Design review of a minibinder against Bacillus subtilis NarJ

The starting design is a 70-residue minibinder that sits mainly by its first helix and a loop on NarJ, a probable nitrate reductase molybdenum cofactor assembly chaperone from Bacillus subtilis.

Target sequence: MNTTDRQITFSALSCLLSYPDEEWRAELPDWKALIQEIGNRQIREKLLHFFETSASYSPEALIEHYVYTFDFGKKTNMYVTYFNSGEQRERGIELLHLKNTYEQSGFLPTEKELPDYLPLMLEFAAAAEIEAARSVFEKYLSNVRELASRLEKNDSIYAELLHVLLAALENIGVRESVEGAVQA

Starting design: MSKVSRFQLRLAAFILGLRFTPLDDGYYKVEYAERNFEPPDPDEAERLMPKEEVEEIVEEVLREAEREER

Structure prediction before any mutation:
Amino acid sequence: MNTTDRQITFSALSCLLSYPDEEWRAELPDWKALIQEIGNRQIREKLLHFFETSASYSPEALIEHYVYTFDFGKKTNMYVTYFNSGEQRERGIELLHLKNTYEQSGFLPTEKELPDYLPLMLEFAAAAEIEAARSVFEKYLSNVRELASRLEKNDSIYAELLHVLLAALENIGVRESVEGAVQA
Amino acid sequence: MSKVSRFQLRLAAFILGLRFTPLDDGYYKVEYAERNFEPPDPDEAERLMPKEEVEEIVEEVLREAEREER
Repeated sequence: MNTTDRQITFSALSCLLSYPDEEWRAELPDWKALIQEIGNRQIREKLLHFFETSASYSPEALIEHYVYTFDFGKKTNMYVTYFNSGEQRERGIELLHLKNTYEQSGFLPTEKELPDYLPLMLEFAAAAEIEAARSVFEKYLSNVRELASRLEKNDSIYAELLHVLLAALENIGVRESVEGAVQA
Repeated sequence: MSKVSRFQLRLAAFILGLRFTPLDDGYYKVEYAERNFEPPDPDEAERLMPKEEVEEIVEEVLREAEREER
């Protein structure tokens, strides 16, 4: 996956996984045009298919689906470390690590969201150098897989976007860490 | 006549975390577009830029992006 494909893919995922308000809808034509230029056929086609699927919803129905899925679904939320079953103190350490990673690359996160908010992580991965983008996701590849699986079980249209994310992470060389591969 | 295509303008804007909006009289409105990160310089939150300056920035950003593909 070249740098241009990475930047378009991760930026589009960040935007498409954000709350589907009027601004979100107004930007869709520009995203669709940029996505056409992705060289990776599998990624391009899946992203374009999402536009068809989301268009089958009224604006109100899409917002209701988003809110039901990500705001009220305890097993399907946008905070990547939320699904870690470890100690809450360990989550606090992971959030600090993420924030430090962003700052070391010159990106100061706003206080609007926690550092493990998936659209925030994706925005960073699109804009930062590839090594920094890999480092943000290395510990959380299993978390992303679990979110994708849960979205599939719920028949959410967002499952397809998580599958694109998994494909993109593989294409840039993100590997599950040895520590993250430990079986429970 | 523009030196850069509309696609190049959009791509460069996304790489930079900006939004370029063409105005009358040969200027662009340039806004910081990242939702989750603070602008690196508060003066870069929104400003006006001559078209020629924006086109030079777009060309340089895309040139750098091509080098990074290696």

The binder's first helix lies along target Gln7, Asp30, Trp31, Leu34 and Glu37. Its loop, from Glu34 to Glu38, pairs backbones with target Leu108 and Thr110 and reaches the helix bearing target Leu120 and Glu123. The end of its second helix meets target Thr3 and Thr4. All structures here, and every verdict on whether binding rises, falls or holds, are computed rather than measured. Each variant makes one or more swaps in the working design, the best binder up to that point.

1. Phe37Tyr comes with Glu68Asp. Binder Phe37 sits in a largely hydrophobic pocket formed by target Tyr102, Phe107, Leu108, Pro109, Leu120, Glu123 and Phe124, while binder Glu68 rests on target Thr3. The variant is predicted to bind worse and is dropped. It cannot be placed reliably on the target, so its contacts are unknown. Burying a tyrosine hydroxyl in that pocket may be costly, though the shorter acid could share the blame.

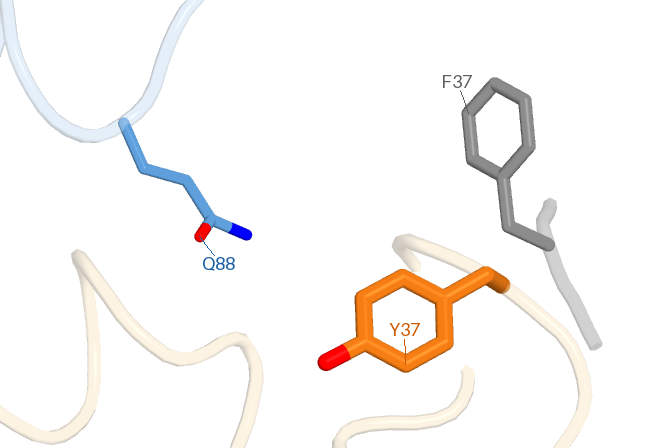
Phe37Tyr near target Gln88, with the old binder laid onto the new pose, the old side chain gray, the new one orange and the target residue blue. In every panel, a dashed line is a polar contact in that particular model; a bond that most other predictions lack is treated as absent in the text.

2. Phe14Pro replaces a first-helix ring that lies against target Trp31 and Leu34. Predicted binding is about the same, and the starting design stays. Proline touches the same residues, while binder Leu11 gains target Ala33, binder Ile15 gains target Ile8 and Leu34, and binder Phe7 leaves target Glu37. This repacking may offset the loss of the ring.

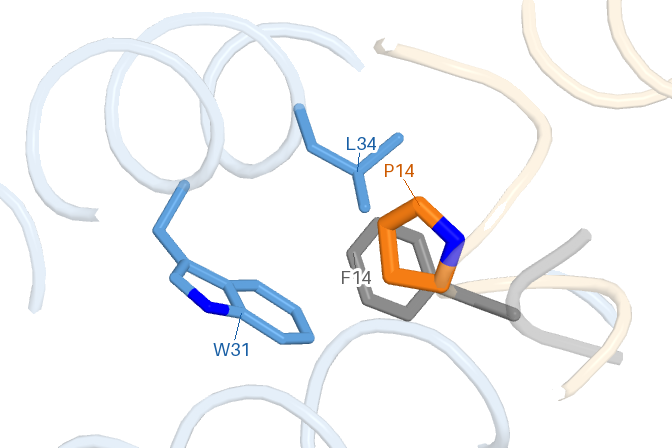
Phe14Pro beside target Trp31 and Leu34.

3. Asn36Phe changes a loop residue that touches target Leu120, hydrogen-bonds to target Glu123 and pairs backbones with target Thr110. This variant is predicted to bind better and becomes the working design. The side-chain hydrogen bond goes, but the backbone bonds remain, and phenylalanine spreads across target Glu113, Tyr117, Pro119, Leu120 and Glu123. Covering this partly nonpolar surface probably outweighs the lost polar bond.

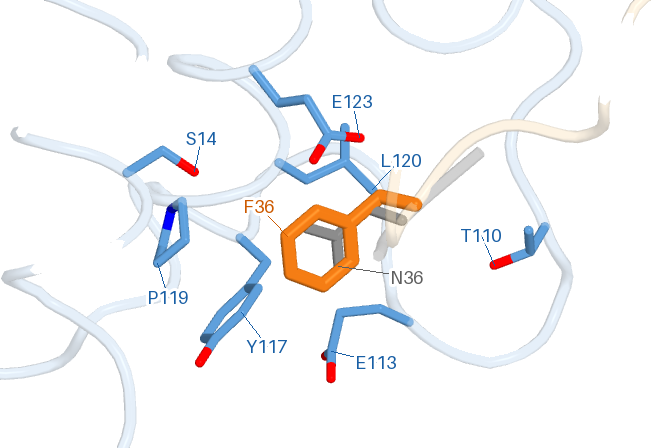
Asn36Phe among target Thr110, Glu113, Tyr117, Pro119, Leu120 and Glu123.

4. Arg35Tyr and Phe37Lys both alter the loop. Binder Arg35 hydrogen-bonds to target Ser14 and Ser18, touches target Cys15 and forms a salt bridge with target Glu123; binder Phe37 fills the hydrophobic pocket. The pair is predicted to bind far worse and is set aside. No dependable pose emerges. A charged lysine in place of the pocket's ring is a likely cause, but its effect cannot be separated from losing the arginine.

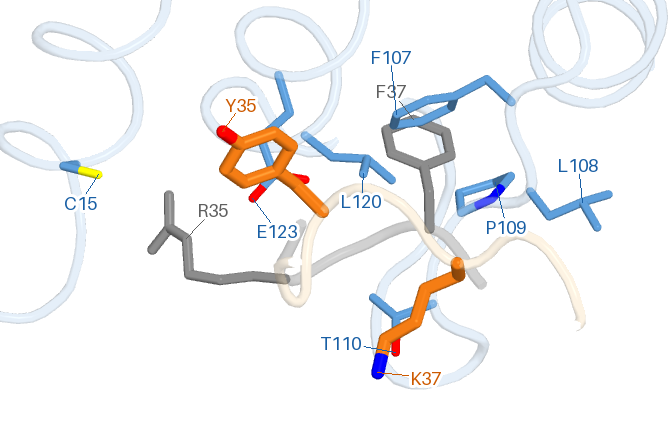
Arg35Tyr and Phe37Lys with target Cys15, Phe107, Leu108, Leu120 and Glu123.

5. Glu38Ser shortens a loop residue that lies against target Leu108 and Thr110 and shares a backbone hydrogen bond with the former. The prediction hardly moves, so glutamate stays. Serine keeps the bond and the packing at target Leu108 but no longer reaches Thr110. Elsewhere, binder Glu69 bonds to target Asn2 and binder Phe14 leaves target Leu34. The backbone seems to do most of this position's work.

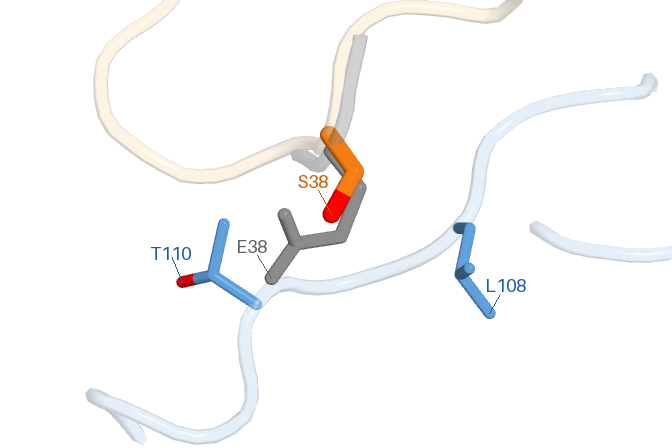
Glu38Ser next to target Leu108 and Thr110.

6. Glu34Asn removes a negative charge from a loop residue that presses against target Glu123, itself negative. The variant is predicted to bind about as well and is not adopted. Asparagine keeps the contact without the repulsion, and the first helix gains packing on target Ala33 and Leu34, but binder Arg35 loses its salt bridge to target Glu123. These changes may cancel.

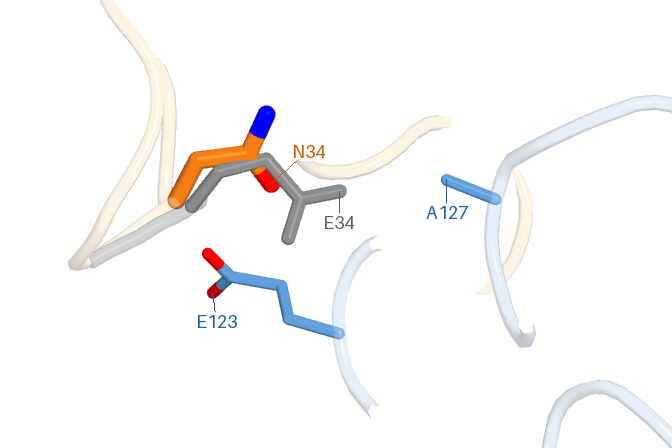
Glu34Asn near target Glu123 and Ala127.

7. Ile15Phe is paired with Arg35Ser. Binder Ile15, on the first helix, only grazes target Gln7, whereas binder Arg35 engages target Ser14, Cys15, Ser18 and Glu123. Better binding is predicted, and both swaps enter the working design. The new ring rests on target Thr4 and Gln7, serine hydrogen-bonds to target Glu123, and binder Glu34 no longer crowds that acid. Fuller helix packing, reduced repulsion or both could explain the gain; neither swap is tested alone.

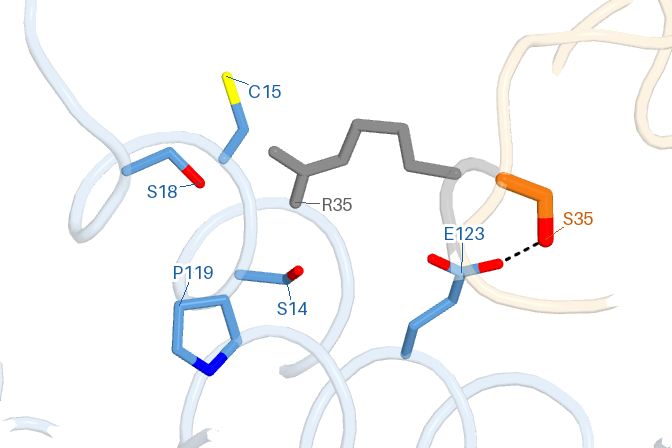
Arg35Ser with target Ser14, Cys15, Ser18, Pro119 and Glu123.

8. Glu38Tyr puts a ring where glutamate meets target Leu108 and Thr110. Predicted binding holds level, and the working design is unchanged. Tyrosine preserves the backbone bond and adds target Pro109 to its packing, while binder Glu69 picks up target Thr4. As with serine, the result suggests that side-chain size matters little here.

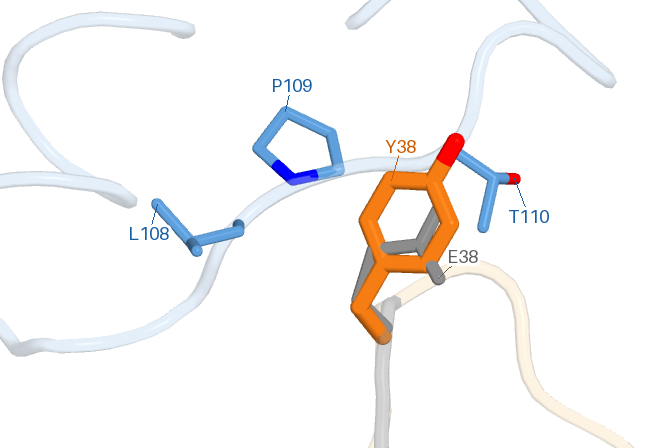
Glu38Tyr against target Leu108, Pro109 and Thr110.

9. Arg6Lys and Phe7Arg change neighbours on the first helix. Binder Arg6, initially paired with target Asp30, now has no lasting contact, and binder Phe7 lies on target Ala33 and Glu37. The variant is predicted to bind better, so both swaps are carried forward. Binder Arg7 forms a salt bridge with target Glu37, which binder Leu11 also touches. Binder Arg10 trades its salt bridge with target Asp30 for packing on target Ala33 and Leu34. A positive charge plausibly suits this acidic patch, though the repacking or the lysine may also contribute.

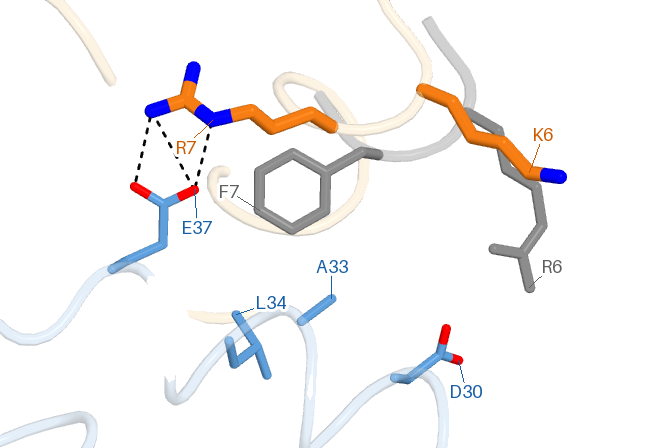
Arg6Lys and Phe7Arg with target Asp30, Ala33, Leu34 and Glu37.

10. Arg7Pro comes with Phe14Leu. Binder Arg7 pairs with target Glu37, and binder Phe14 now nestles among target Gln7, Ile8, Ser11, Trp31 and Leu34. Little changes in predicted binding, and neither swap is kept. Proline only brushes target Ala33 and Leu34, while leucine holds target Gln7, Ser11 and Trp31 and adds a backbone hydrogen bond with that glutamine. Binder Lys6 and Arg10 both gain salt bridges to target Asp30, perhaps compensating for the one lost.

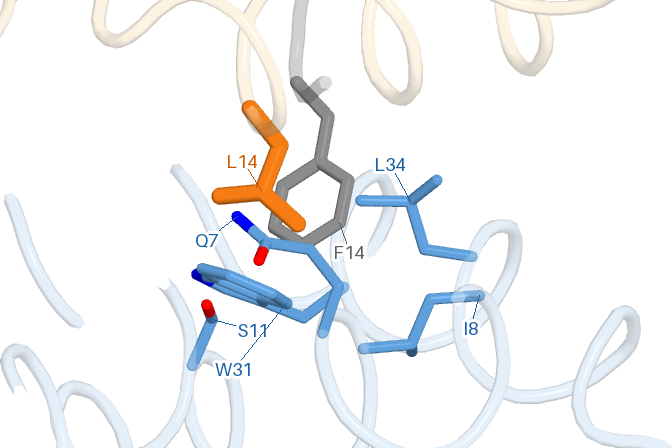
Phe14Leu among target Gln7, Ile8, Ser11, Trp31 and Leu34.

11. Phe14Ala and Phe37Val shrink the helix residue beside target Trp31 and the loop residue in the pocket lined by target Tyr102 and Phe124. Binding is predicted to be far worse, and the working design stands. The variant has no trustworthy placement from which to read contacts. Stripping hydrophobic bulk from both patches probably leaves too little to seat the binder, although the share of each swap is unknown.

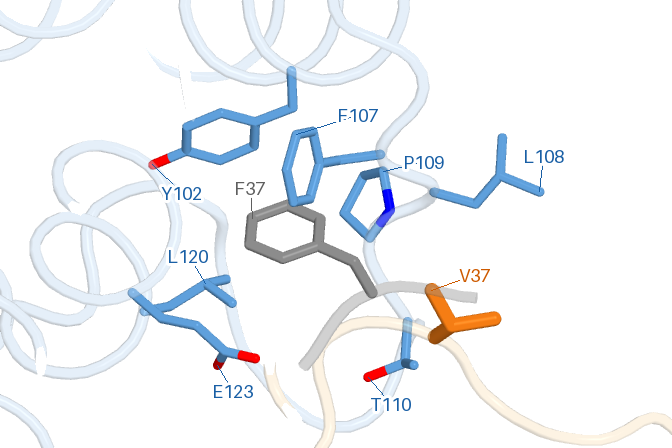
Phe37Val with target Tyr102, Phe107, Leu108, Pro109, Leu120 and Glu123.

12. Arg7Pro returns, this time with Arg10Ala. Binder Arg7 bridges to target Glu37, and binder Arg10 stretches over target Asp30, Ala33 and Leu34. This combination is predicted to bind worse and is discarded. Proline just reaches target Ala33, and alanine retains only target Asp30. Since the same proline is tolerated in variant 10, suspicion falls on losing the long side chain of binder Arg10, or on removing both positive charges together.

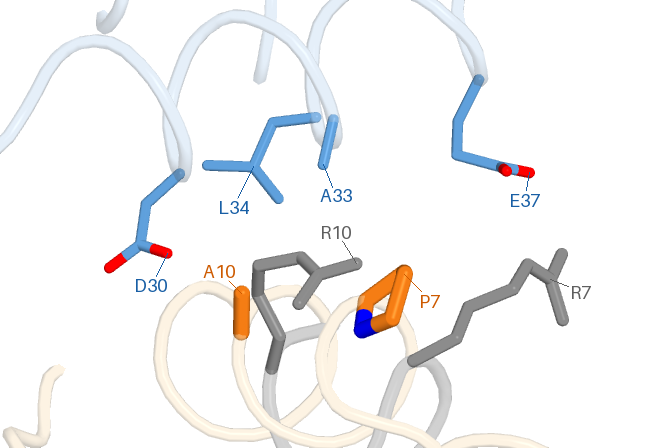
Arg7Pro and Arg10Ala beside target Asp30, Ala33, Leu34 and Glu37.

13. Phe14Met puts a flexible chain in place of the ring that contacts target Gln7, Ile8, Ser11, Trp31 and Leu34. The prediction is that it probably binds worse, so phenylalanine remains. Methionine keeps these partners except target Trp31. Binder Leu11 gains packing and binder Arg10 regains its salt bridge to target Asp30. If the decline is real, lost contact with the tryptophan may explain it, since leucine in variant 10 keeps that contact.

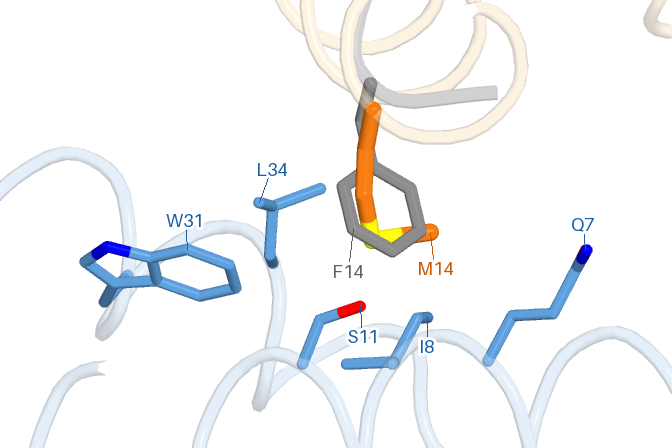
Phe14Met among target Gln7, Ile8, Ser11, Trp31 and Leu34.

14. Arg7His and Phe15Ser alter the binder's salt-bridge partner for target Glu37 and its ring on target Thr4. The variant is predicted to bind worse, and both swaps are left behind. Histidine touches target Ala33 and hydrogen-bonds to target Glu37, serine finds no stable partner, and binder Phe36 loses its packing on target Glu123. The missing ring, the weaker charge pairing or both may be responsible.

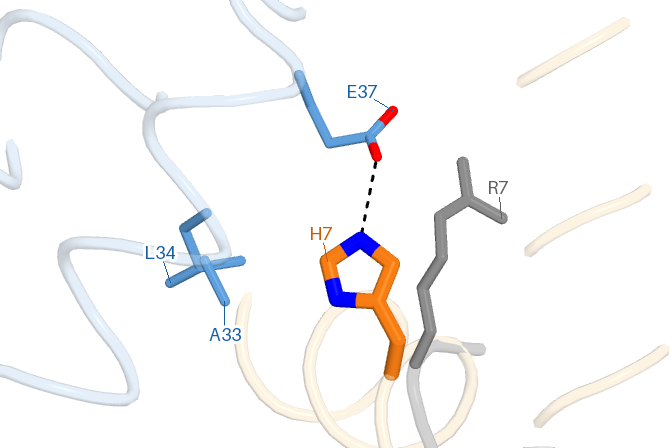
Arg7His near target Ala33, Leu34 and Glu37.

15. Phe36Arg replaces the loop ring that covers target Glu113, Tyr117, Pro119, Leu120 and Glu123. It is predicted to bind about equally well, and the working design keeps phenylalanine. Arginine retains the backbone bonds and gives up target Tyr117, but forms salt bridges with target Glu113 and Glu123 and hydrogen bonds with target Ser14 and Ser18. Polar bonds around this patch apparently substitute for aromatic packing across it.

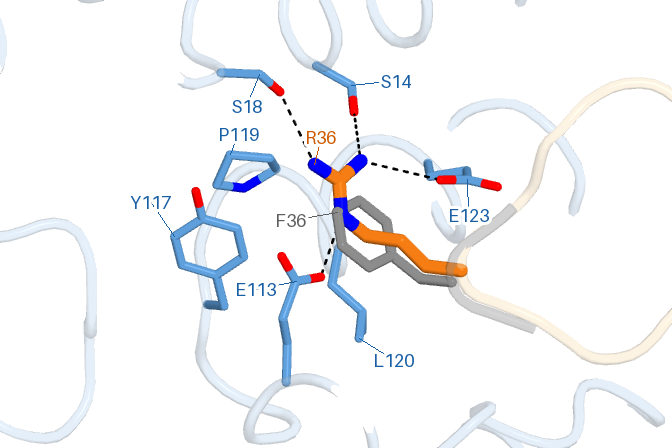
Phe36Arg with target Ser14, Ser18, Glu113, Tyr117 and Glu123.

16. Arg10Phe is combined with Glu38Leu. Binder Arg10 lies along target Asp30, Ala33 and Leu34, and binder Glu38 against target Leu108 and Thr110. Far worse binding is predicted, so neither swap is retained. Leucine reproduces the glutamate's contacts, whereas phenylalanine touches only target Asp30. Given the tolerance of binder position 38, the lost arginine is the likelier cause, though the contacts alone do not explain so large a drop.

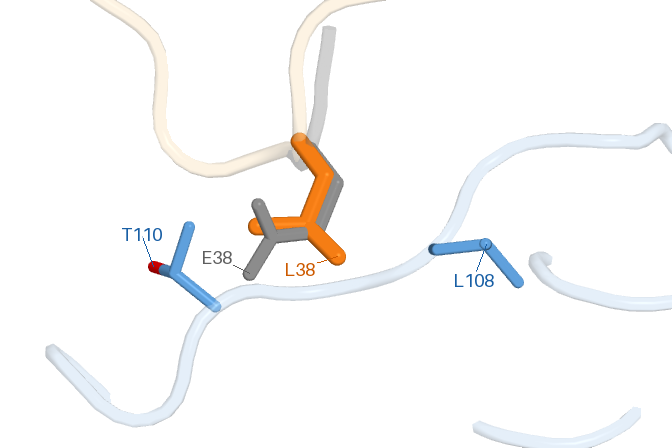
Glu38Leu next to target Leu108 and Thr110.

17. Phe14Pro is tried again, now replacing a ring that reaches target Gln7, Ile8 and Ser11 as well as Trp31 and Leu34. Here the variant is predicted to bind far worse and is dropped. Proline loses target Trp31 and only skims target Gln7, Ser11 and Leu34, while binder Arg10 and Phe36 also shed packing. Proline can distort a helix in either setting, so the contrast with variant 2 probably reflects a more deeply engaged ring with more to lose.

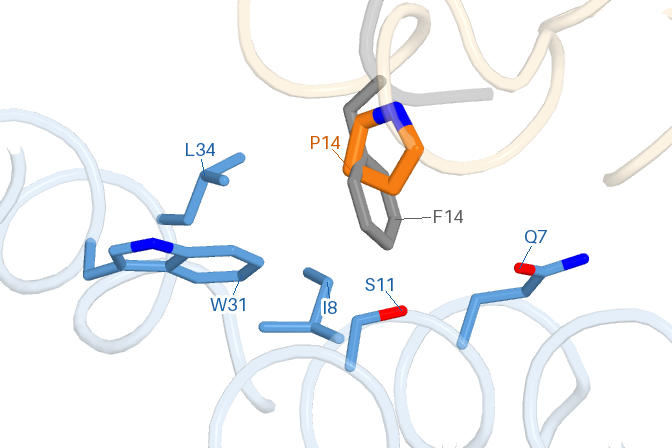
Phe14Pro with target Gln7, Ile8, Ser11, Trp31 and Leu34.

The best design overall is variant 9, which carries Arg6Lys, Phe7Arg, Ile15Phe, Arg35Ser and Asn36Phe. It is predicted to bind far better than the starting design, and its interface is modelled with confidence.

Final design: MSKVSKRQLRLAAFFLGLRFTPLDDGYYKVEYAESFFEPPDPDEAERLMPKEEVEEIVEEVLREAEREER

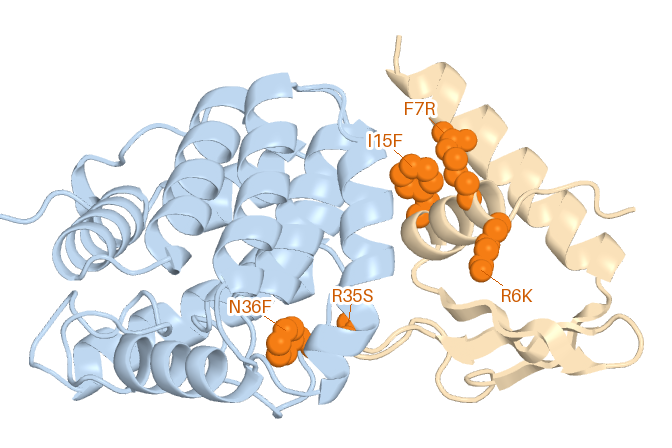
The whole final complex, with the target pale blue, the binder pale orange and the side chains that differ from the start as orange spheres.

In the binder's loop, the predictions favor Phe37 in the pocket lined by target Tyr102, Phe107, Leu120 and Phe124, flanked by backbone hydrogen bonds to target Leu108 and Thr110. Binder position 36 does best with a large side chain, either phenylalanine to cover target Tyr117 and Pro119 or arginine to pair with the nearby acids. Binder position 38 accepts small or large residues, and removing the charge at 34 makes little difference.

On the binder's first helix, they favor Phe14 against target Trp31, with leucine a possible substitute, and Arg7 and Arg10 facing the target's acidic stretch from Asp30 to Glu37. Binder Phe15, resting on target Thr4, is favored together with binder Ser35 in the loop.

They argue against replacing binder Phe37 or Arg10, or shrinking Phe15, although that evidence comes entirely from paired swaps. They also disfavor proline at binder position 14 once the ring there is well packed, so a swap tolerated in one design needs checking again after the interface around it changes.